Substitutions in a nanobody modelled against a bacterial HNH/ENDO VII nuclease

The target was a bacterial nuclease of the HNH/ENDO VII superfamily with a conserved WHH motif, possibly a single domain of it: MRIYGYVFNSNSLVDIFGLMADFPTNVDFTGSPDLFPVTGNQKNIVEIVMTGDRDADFTRAYKEAGISKSEMKGKGYTWHHVHDFDSTTGKTTMQLVTTSPHEAKGSASQFAEHLKVEYDTFEAKMKAYEQGWRKEPKKIKCK

The starting binder was a 113-residue nanobody (VHH): QVQLQESGGGLVQPGGSLRLSCAASGTDVSKSYLGWYRQAPGKERELVASISPRGSTKYAESVEGRFTISRDNVKNTLYLQMNSLKPEDTAMYYCRDFFTQSWGQGTQVTVSS

Here is the predicted structure of the unmutated complex.
């Protein structure tokens, strides 16, 4: 009999006997060849104040990096939230890396655990707003 | 302008220890994303250790448990404590500020009996 069970602790997906997935924490691409190869005044490691929303975080990171978000579309890169969230300031480090399969706990998980919300939800954006880290979010209506 | 100056390298026997320093000016070490790289002759420069502004650290697998990155915010200086040194640790060591993309000039570490 093959048993597939999932045991969720705060940040792990586990099944019994071969489908156990334990996502690494503290993945850090500093010095990695997976980092976007910057030119000129561009940066691939930057600091942002977190927003509760990954798309808004990425927009802030691109601005800090001096990299056009639209020029990066389709190039196979994404921003990684380093596991260095500061709950007092809302700050974290962001790293622009290849969109290779990497599932890792980072500052979005730290934010979620600290503020008791799920990242990328209206509730997370409201918590960031209450901390002074972003403008008040608008509720998105479905068509 | 950011300036980084390494010191503390030298000749040491296997199993010995050294502490490297990187004195910074033009940047605040406590708010910087900093690291140590090394380059052995004929090899590519590789990351040894890094520390984020919030204190999150990363180590190359080959040095984990033996090296410790730290900083002194009063002296505005980055450190690398290197223990249990091995001949393969022989290299030129450089400090780097990732936010400004600045490099120091390097300090030589030689581990030889």

Residues are numbered sequentially along each chain, with no antibody numbering scheme. All structures and effects described here were model predictions, and none was tested experimentally.

The site combined target strands (Ile45 to Glu47, Lys91 to Thr93, Gln95) with loops around Thr30, Lys43 and Asp84. In the starting model, the binder's CDR1 and nearby residues lay by target Asp28 and Thr30, CDR2 reached the acidic region around Asp84, and CDR3 ran alongside Gln42 to Glu47. Each round was compared with the parent sequence, the best design up to that point, and only an improvement replaced it.

Round 1. Threonine in place of Ser56, in the binder's CDR2, was essentially a non-event for predicted binding. Serine only grazed target His83 and Asp84, and threonine did the same. The extra methyl group added bulk but little reach, which probably explained the lack of effect. Ser56 was retained.

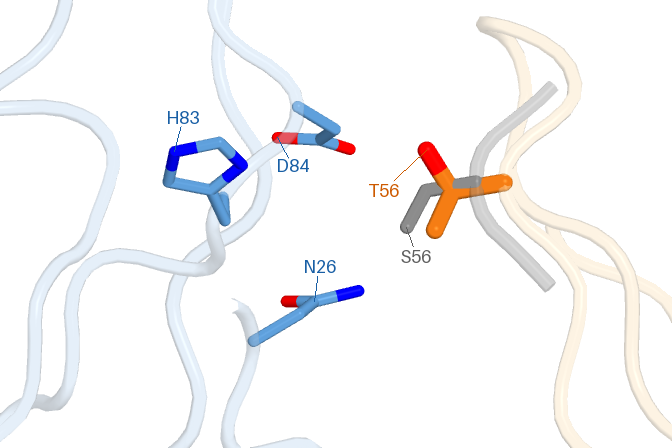
Threonine in place of binder Ser56, with the old side chain in gray, the new one in orange and target Asn26, His83 and Asp84 in blue. Throughout, dashed lines are the polar contacts of just the one model drawn; the description keeps to bonds found in a majority of the models.

Round 2. Given histidine in place of Arg54, also in CDR2, the model expected greatly diminished binding. The arginine had formed salt bridges with target Glu47 and Asp84, hydrogen-bonded to Thr93 and the Asp84 backbone, and lain against Asp86, Lys91 and Thr92. The variant could not be placed reliably. Histidine is shorter and mostly uncharged, so it presumably could not span these acidic groups.

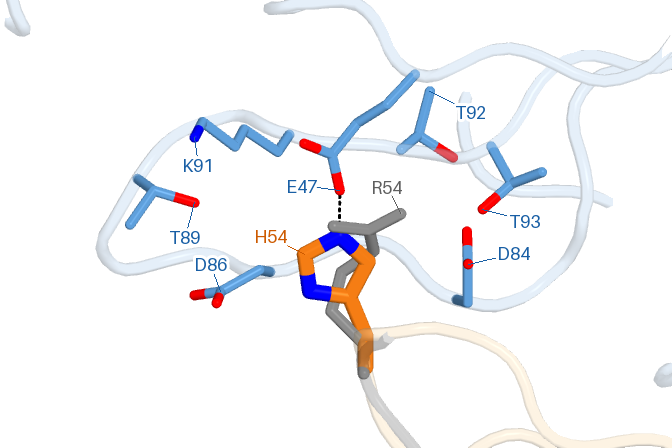
Histidine in place of binder Arg54, near target Glu47, Asp84, Asp86 and Thr93.

Round 3. With tryptophan in place of Ser52 in CDR2, predicted binding went down sharply. The small serine had sat against target Asp84 and hydrogen-bonded to it. No dependable complex emerged for the variant, suggesting that the indole ring was too large for this close polar contact.

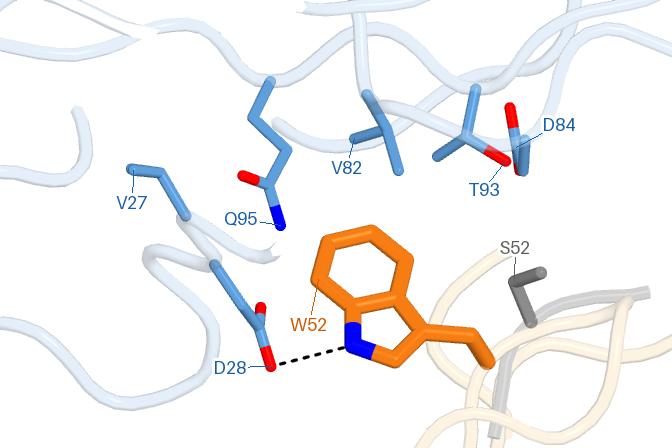
Tryptophan in place of binder Ser52, near target Asp28, Val82, Asp84 and Gln95.

Round 4. Relative to the parent sequence, arginine in place of Pro53 in CDR2 was predicted to strongly disfavor complex formation. Proline had made only glancing contact with target Glu47, Asp84 and Thr93, and the variant's position was uncertain, so contacts did not explain the loss. Proline restricts the backbone and may have held the loop in shape for the binder's adjacent Arg54.

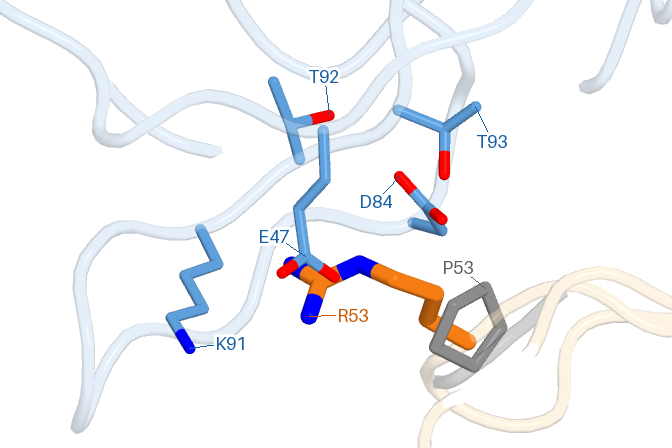
Arginine in place of binder Pro53, superimposed on the parent's pose near target Glu47, Asp84 and Thr93.

Round 5. For tyrosine in place of Arg54, the prediction was reduced binding. The nanobody adopted a different pose, in which the tyrosine rested on target Glu123, away from the arginine's partners. Like histidine, tyrosine offered a ring without a dependable positive charge, which likely suited Glu47 and Asp84 poorly.

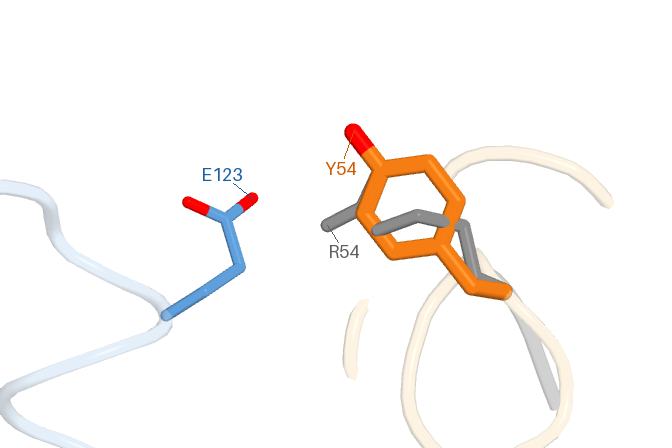
Tyrosine in place of binder Arg54, beside target Glu123, with the parent superimposed on the variant's pose.

Round 6. Isoleucine in place of Phe99, in CDR3, was harmful to modelled binding. Phenylalanine had lain along target Ile45, Val46 and Glu47, with its backbone hydrogen-bonded to Lys43. The variant bound in another pose, with isoleucine against target Phe122. Hydrophobicity alone seemed insufficient here, perhaps because a branched side chain could not cover the strand as the flat ring had.

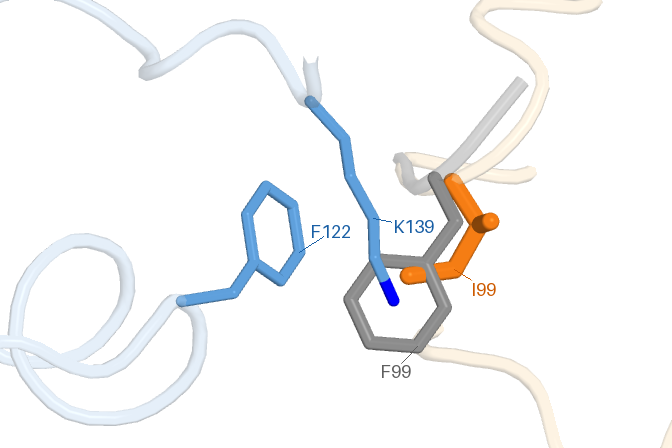
Isoleucine in place of binder Phe99, near target Phe122 and Lys139, with the parent superimposed on the variant's pose.

Round 7. Alanine in place of Ser50, leucine in place of Pro53 and glycine in place of Gln101 were together a large loss for predicted binding. In the parent sequence, Ser50 had touched target Thr30, Pro53 had been marginal to the interface, and Gln101 had hydrogen-bonded to the backbone of target Gln42. The model found no convincing arrangement for the variant. Losing the proline again may have contributed, but the effects could not be separated.

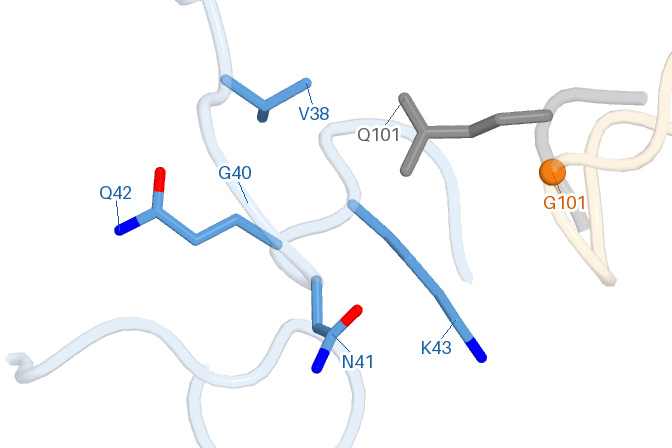
Glycine in place of binder Gln101, near target Val38, Gln42 and Lys43.

Round 8. Given lysine in place of Ser56, the model expected improved binding. Where serine had only brushed target His83 and Asp84, lysine packed against His83. Its length probably supplied the reach that serine and threonine lacked, and its charge may have suited the acidic loop. This variant became the parent sequence.

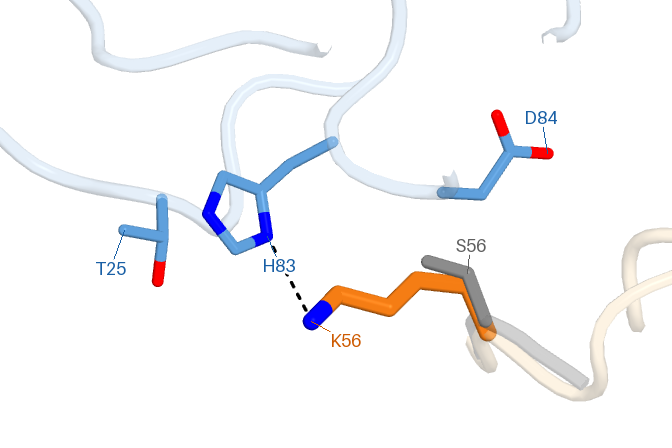
Lysine in place of binder Ser56, near target Thr25, His83 and Asp84.

Round 9. With aspartate in place of Phe99, predicted binding fell steeply. The contacts with target Ile45 to Glu47 were lost as the nanobody changed pose, and the aspartate formed a salt bridge with target Lys139 instead. A small carboxylate was presumably a poor match for a partly nonpolar strand that already carried a negative charge.

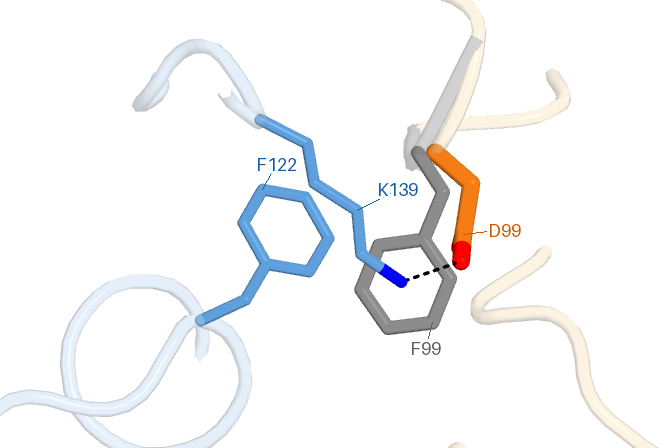
Aspartate in place of binder Phe99, near target Phe122 and Lys139, with the parent superimposed on the variant's pose.

Round 10. Phenylalanine in place of Tyr33 in CDR1, with leucine in place of Phe98 in CDR3, was predicted to favor complex formation. Residue 33 gave up its hydrogen bonds to target Asp28 and Thr30 but still packed on Thr30 and Thr93. Leucine kept the Thr30 contact, and both positions lost contact with target Ile45. These losses did not explain the gain, and neither substitution could be credited alone. Both were carried forward.

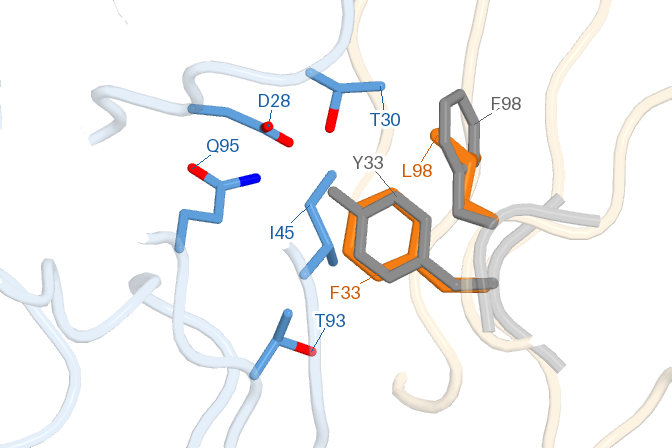
Phenylalanine in place of binder Tyr33 and leucine in place of Phe98, near target Asp28, Thr30, Ile45 and Thr93.

Round 11. For tyrosine in place of Phe33 together with isoleucine in place of Arg54, the prediction was weaker binding. Tyrosine regained a hydrogen bond to target Asp28 but no longer packed on Thr30. Isoleucine touched target Asp84 and Asp86 without any of the arginine's salt bridges or hydrogen bonds. Binder Ser52 also lost its bond to Asp84, while Phe99 gained contact with target Thr93. Removal of the arginine was a plausible cause, although it was not isolated.

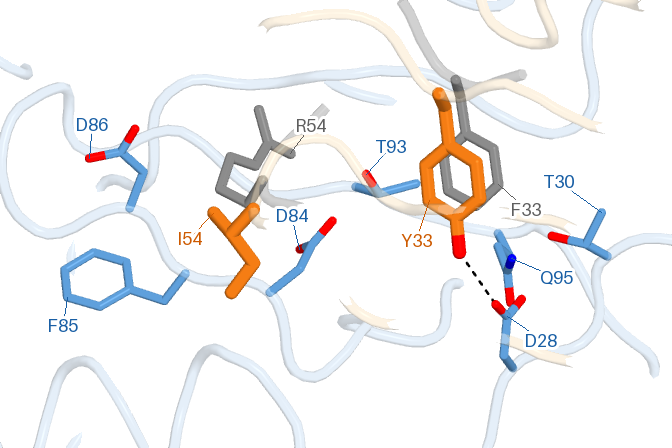
Isoleucine in place of binder Arg54 and tyrosine in place of Phe33, near target Asp28, Asp84, Asp86 and Thr93.

Round 12. Proline in place of Phe33, alanine in place of Ser52 and valine in place of Phe99 were jointly very harmful to modelled binding. The combination removed the ring on target Thr30 and Thr93, the hydroxyl bonded to Asp84, and the ring along Ile45 to Glu47. No reliable pose was obtained, and any of these changes could have been responsible.

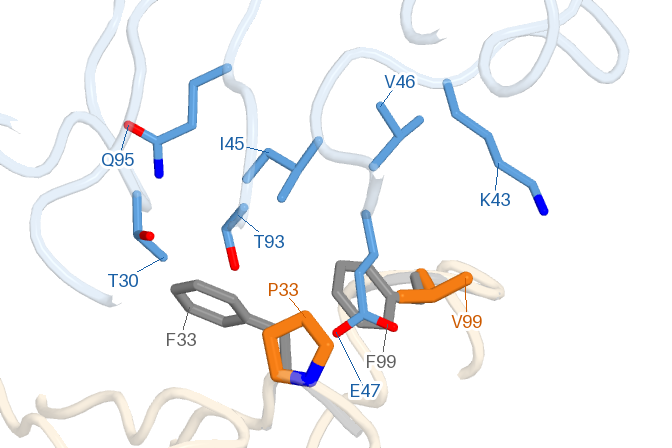
Valine in place of binder Phe99 and proline in place of Phe33, superimposed on the parent's pose near target Thr30, Ile45, Glu47 and Thr93.

Round 13. Threonine in place of Ser52, isoleucine in place of Thr57 and leucine in place of Gln101 were together a gain for predicted binding. Threonine kept the hydrogen bond to target Asp84 and also packed against it. Residue 57, in CDR2, had no consistent target contact before or after. At position 101, a hydrogen bond to the target Gln42 backbone gave way to packing on Lys43, whose long aliphatic stem can accommodate a leucine.

Elsewhere, binder Phe33 and Arg54 gained packing on target Ile45 and Glu47, respectively. Binder Leu47 lost contact with target Gly31, and Phe99 lost its backbone bond to Lys43. The benefit could not be assigned to one substitution, and all three entered the parent sequence.

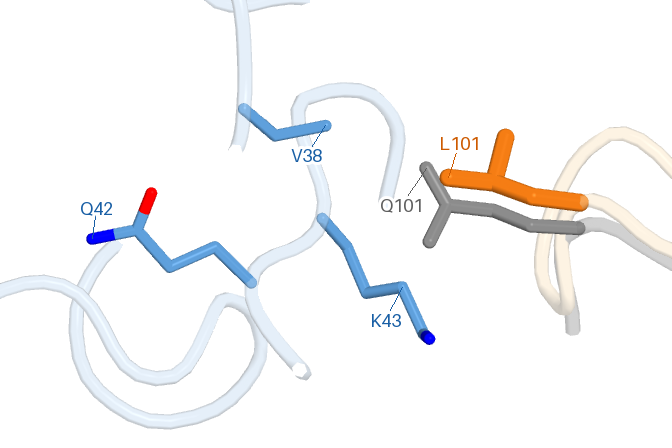
Leucine in place of binder Gln101, near target Val38, Gln42 and Lys43.

Round 14. Given tyrosine in place of both Arg54 and Lys58, the model expected much poorer binding. Lys58, in CDR2, had lain against target Asp28 and hydrogen-bonded to the backbone of Asp28 and Thr30, while Arg54 had bridged Glu47 and Asp84. The variant had no well-defined placement, possibly because it had lost two positive charges facing an acidic surface.

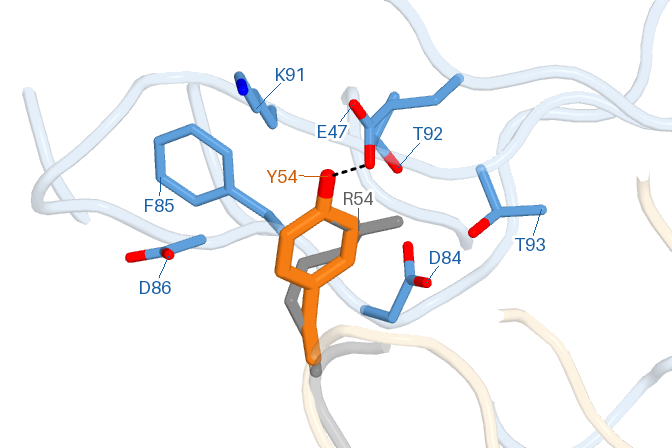
Tyrosine in place of binder Arg54, near target Glu47, Asp84, Phe85 and Asp86.

Round 15. With tyrosine in place of Arg54 alone, predicted binding dropped markedly. The arginine's network around target Glu47, Asp84 and Thr93 was removed, and no trustworthy pose resulted. The substitutions accepted since round 5 had therefore not made the arginine dispensable. This change was also enough to account for round 14, leaving the role of Lys58 unresolved.

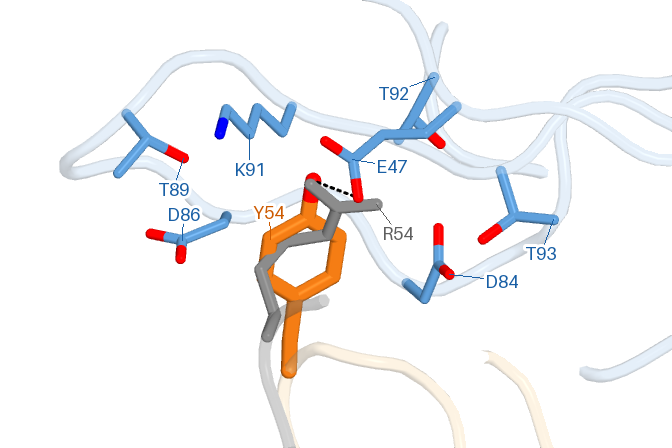
Tyrosine in place of binder Arg54, near target Glu47, Asp84, Lys91 and Thr93.

Round 16. Relative to the parent sequence, asparagine in place of Ser50 in CDR2 was predicted to disfavor complex formation. Serine had only skimmed target Asp28 and Thr30, whereas asparagine hydrogen-bonded to Asp28 and packed on Thr30. Binder Lys58 gained a salt bridge with Asp28, but Phe33 lost its Thr30 contact. The larger side chain may have crowded that ring, and the added polar contacts did not appear to compensate.

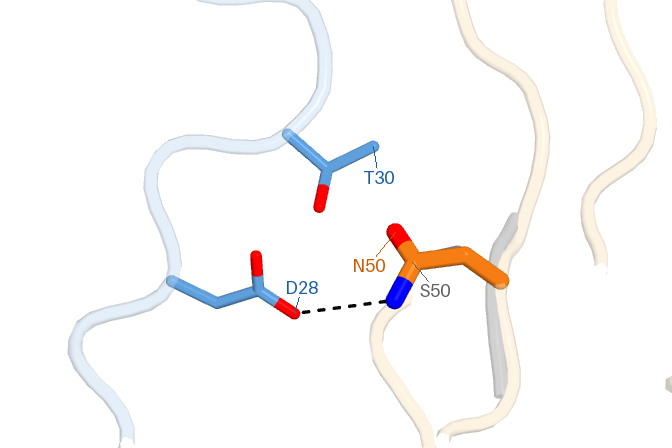
Asparagine in place of binder Ser50, near target Asp28 and Thr30.

Round 17. For histidine in place of Arg54, glutamine in place of Leu98 and leucine in place of Phe99, the prediction was greatly reduced binding. The parent residues had engaged the target's acidic cluster, Thr30 and the Ile45 strand, respectively. The variant could not be positioned with confidence. Histidine alone had had a similar effect in round 2, so little could be inferred about the CDR3 changes.

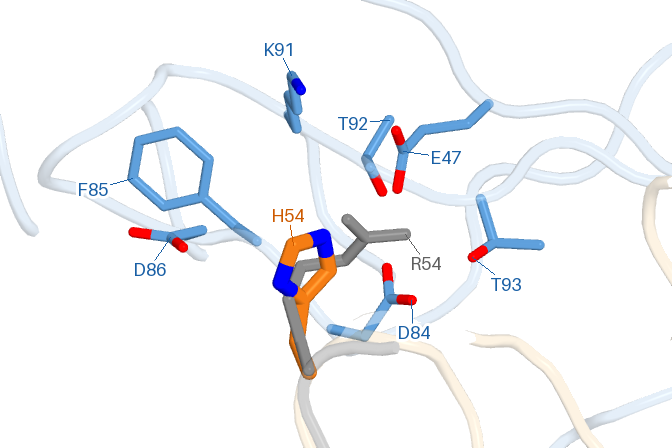
Histidine in place of binder Arg54, near target Glu47, Asp84, Asp86 and Thr93.

Round 18. Serine in place of Arg54, tyrosine in place of Phe99 and isoleucine in place of Thr100 were collectively very damaging to modelled binding. Arg54 had paired with target Glu47 and Asp84, Phe99 had covered Ile45 to Glu47, and Thr100 had scarcely met Lys43. No credible complex was found. The short, neutral serine was a likely contributor, but the individual effects remained unknown.

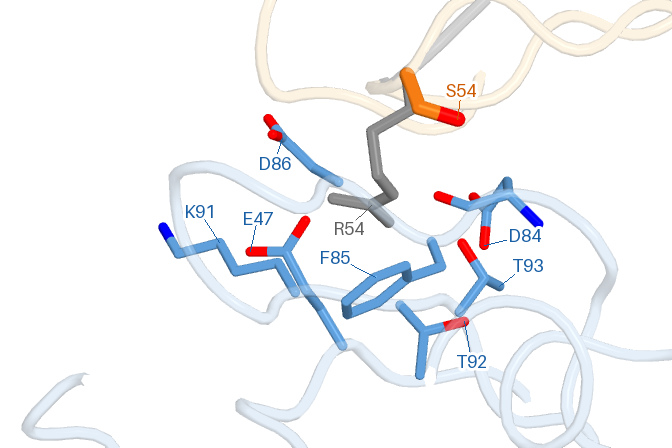
Serine in place of binder Arg54, superimposed on the parent's pose near target Glu47, Asp84, Asp86 and Thr93.

The best design overall was the product of round 13: QVQLQESGGGLVQPGGSLRLSCAASGTDVSKSFLGWYRQAPGKERELVASITPRGKIKYAESVEGRFTISRDNVKNTLYLQMNSLKPEDTAMYYCRDLFTLSWGQGTQVTVSS

It differed from the start by Phe33, Thr52, Lys56, Ile57, Leu98 and Leu101, and was predicted to bind far better, with a confidently modelled interface. In that model, binder Lys56 also hydrogen-bonded to target His83 and the Thr25 backbone.

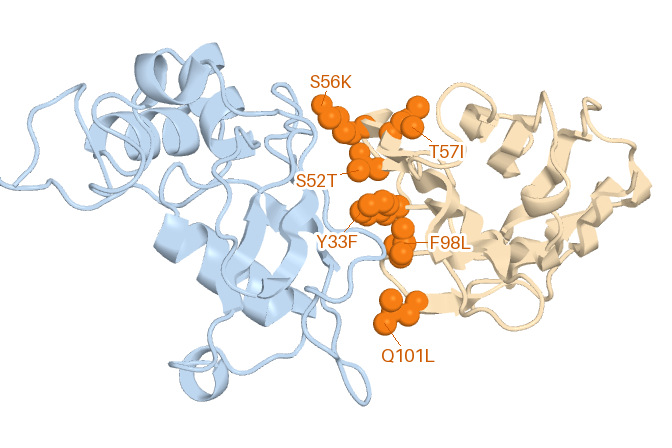
The final complex, with the target in pale blue, the binder in pale orange and the side chains that differ from the start as orange spheres.

The predictions favored a binder anchored by arginine at position 54, whose length and charge matched target Glu47 and Asp84, and by phenylalanine at 99, lying along Ile45 to Glu47. Every variant that replaced either residue fared worse. Within CDR2, they favored proline at 53, a small hydroxyl side chain at 52 for target Asp84, and a long lysine at 56 for His83. Binder Lys58 bonded to the target backbone at Asp28 and Thr30, although it was never varied alone.

Around target Thr30, Ile45 and Lys43, the favored design packed nonpolar side chains: Phe33, Leu98, Leu101 and framework Leu47. The first three were supported only in combinations. The predictions argued against bulk at binder positions 50 and 52, rings or neutral side chains at 54, and a branched or acidic residue at 99. They also cautioned against pursuing extra hydrogen bonds near target Asp28 at the expense of packing on Thr30.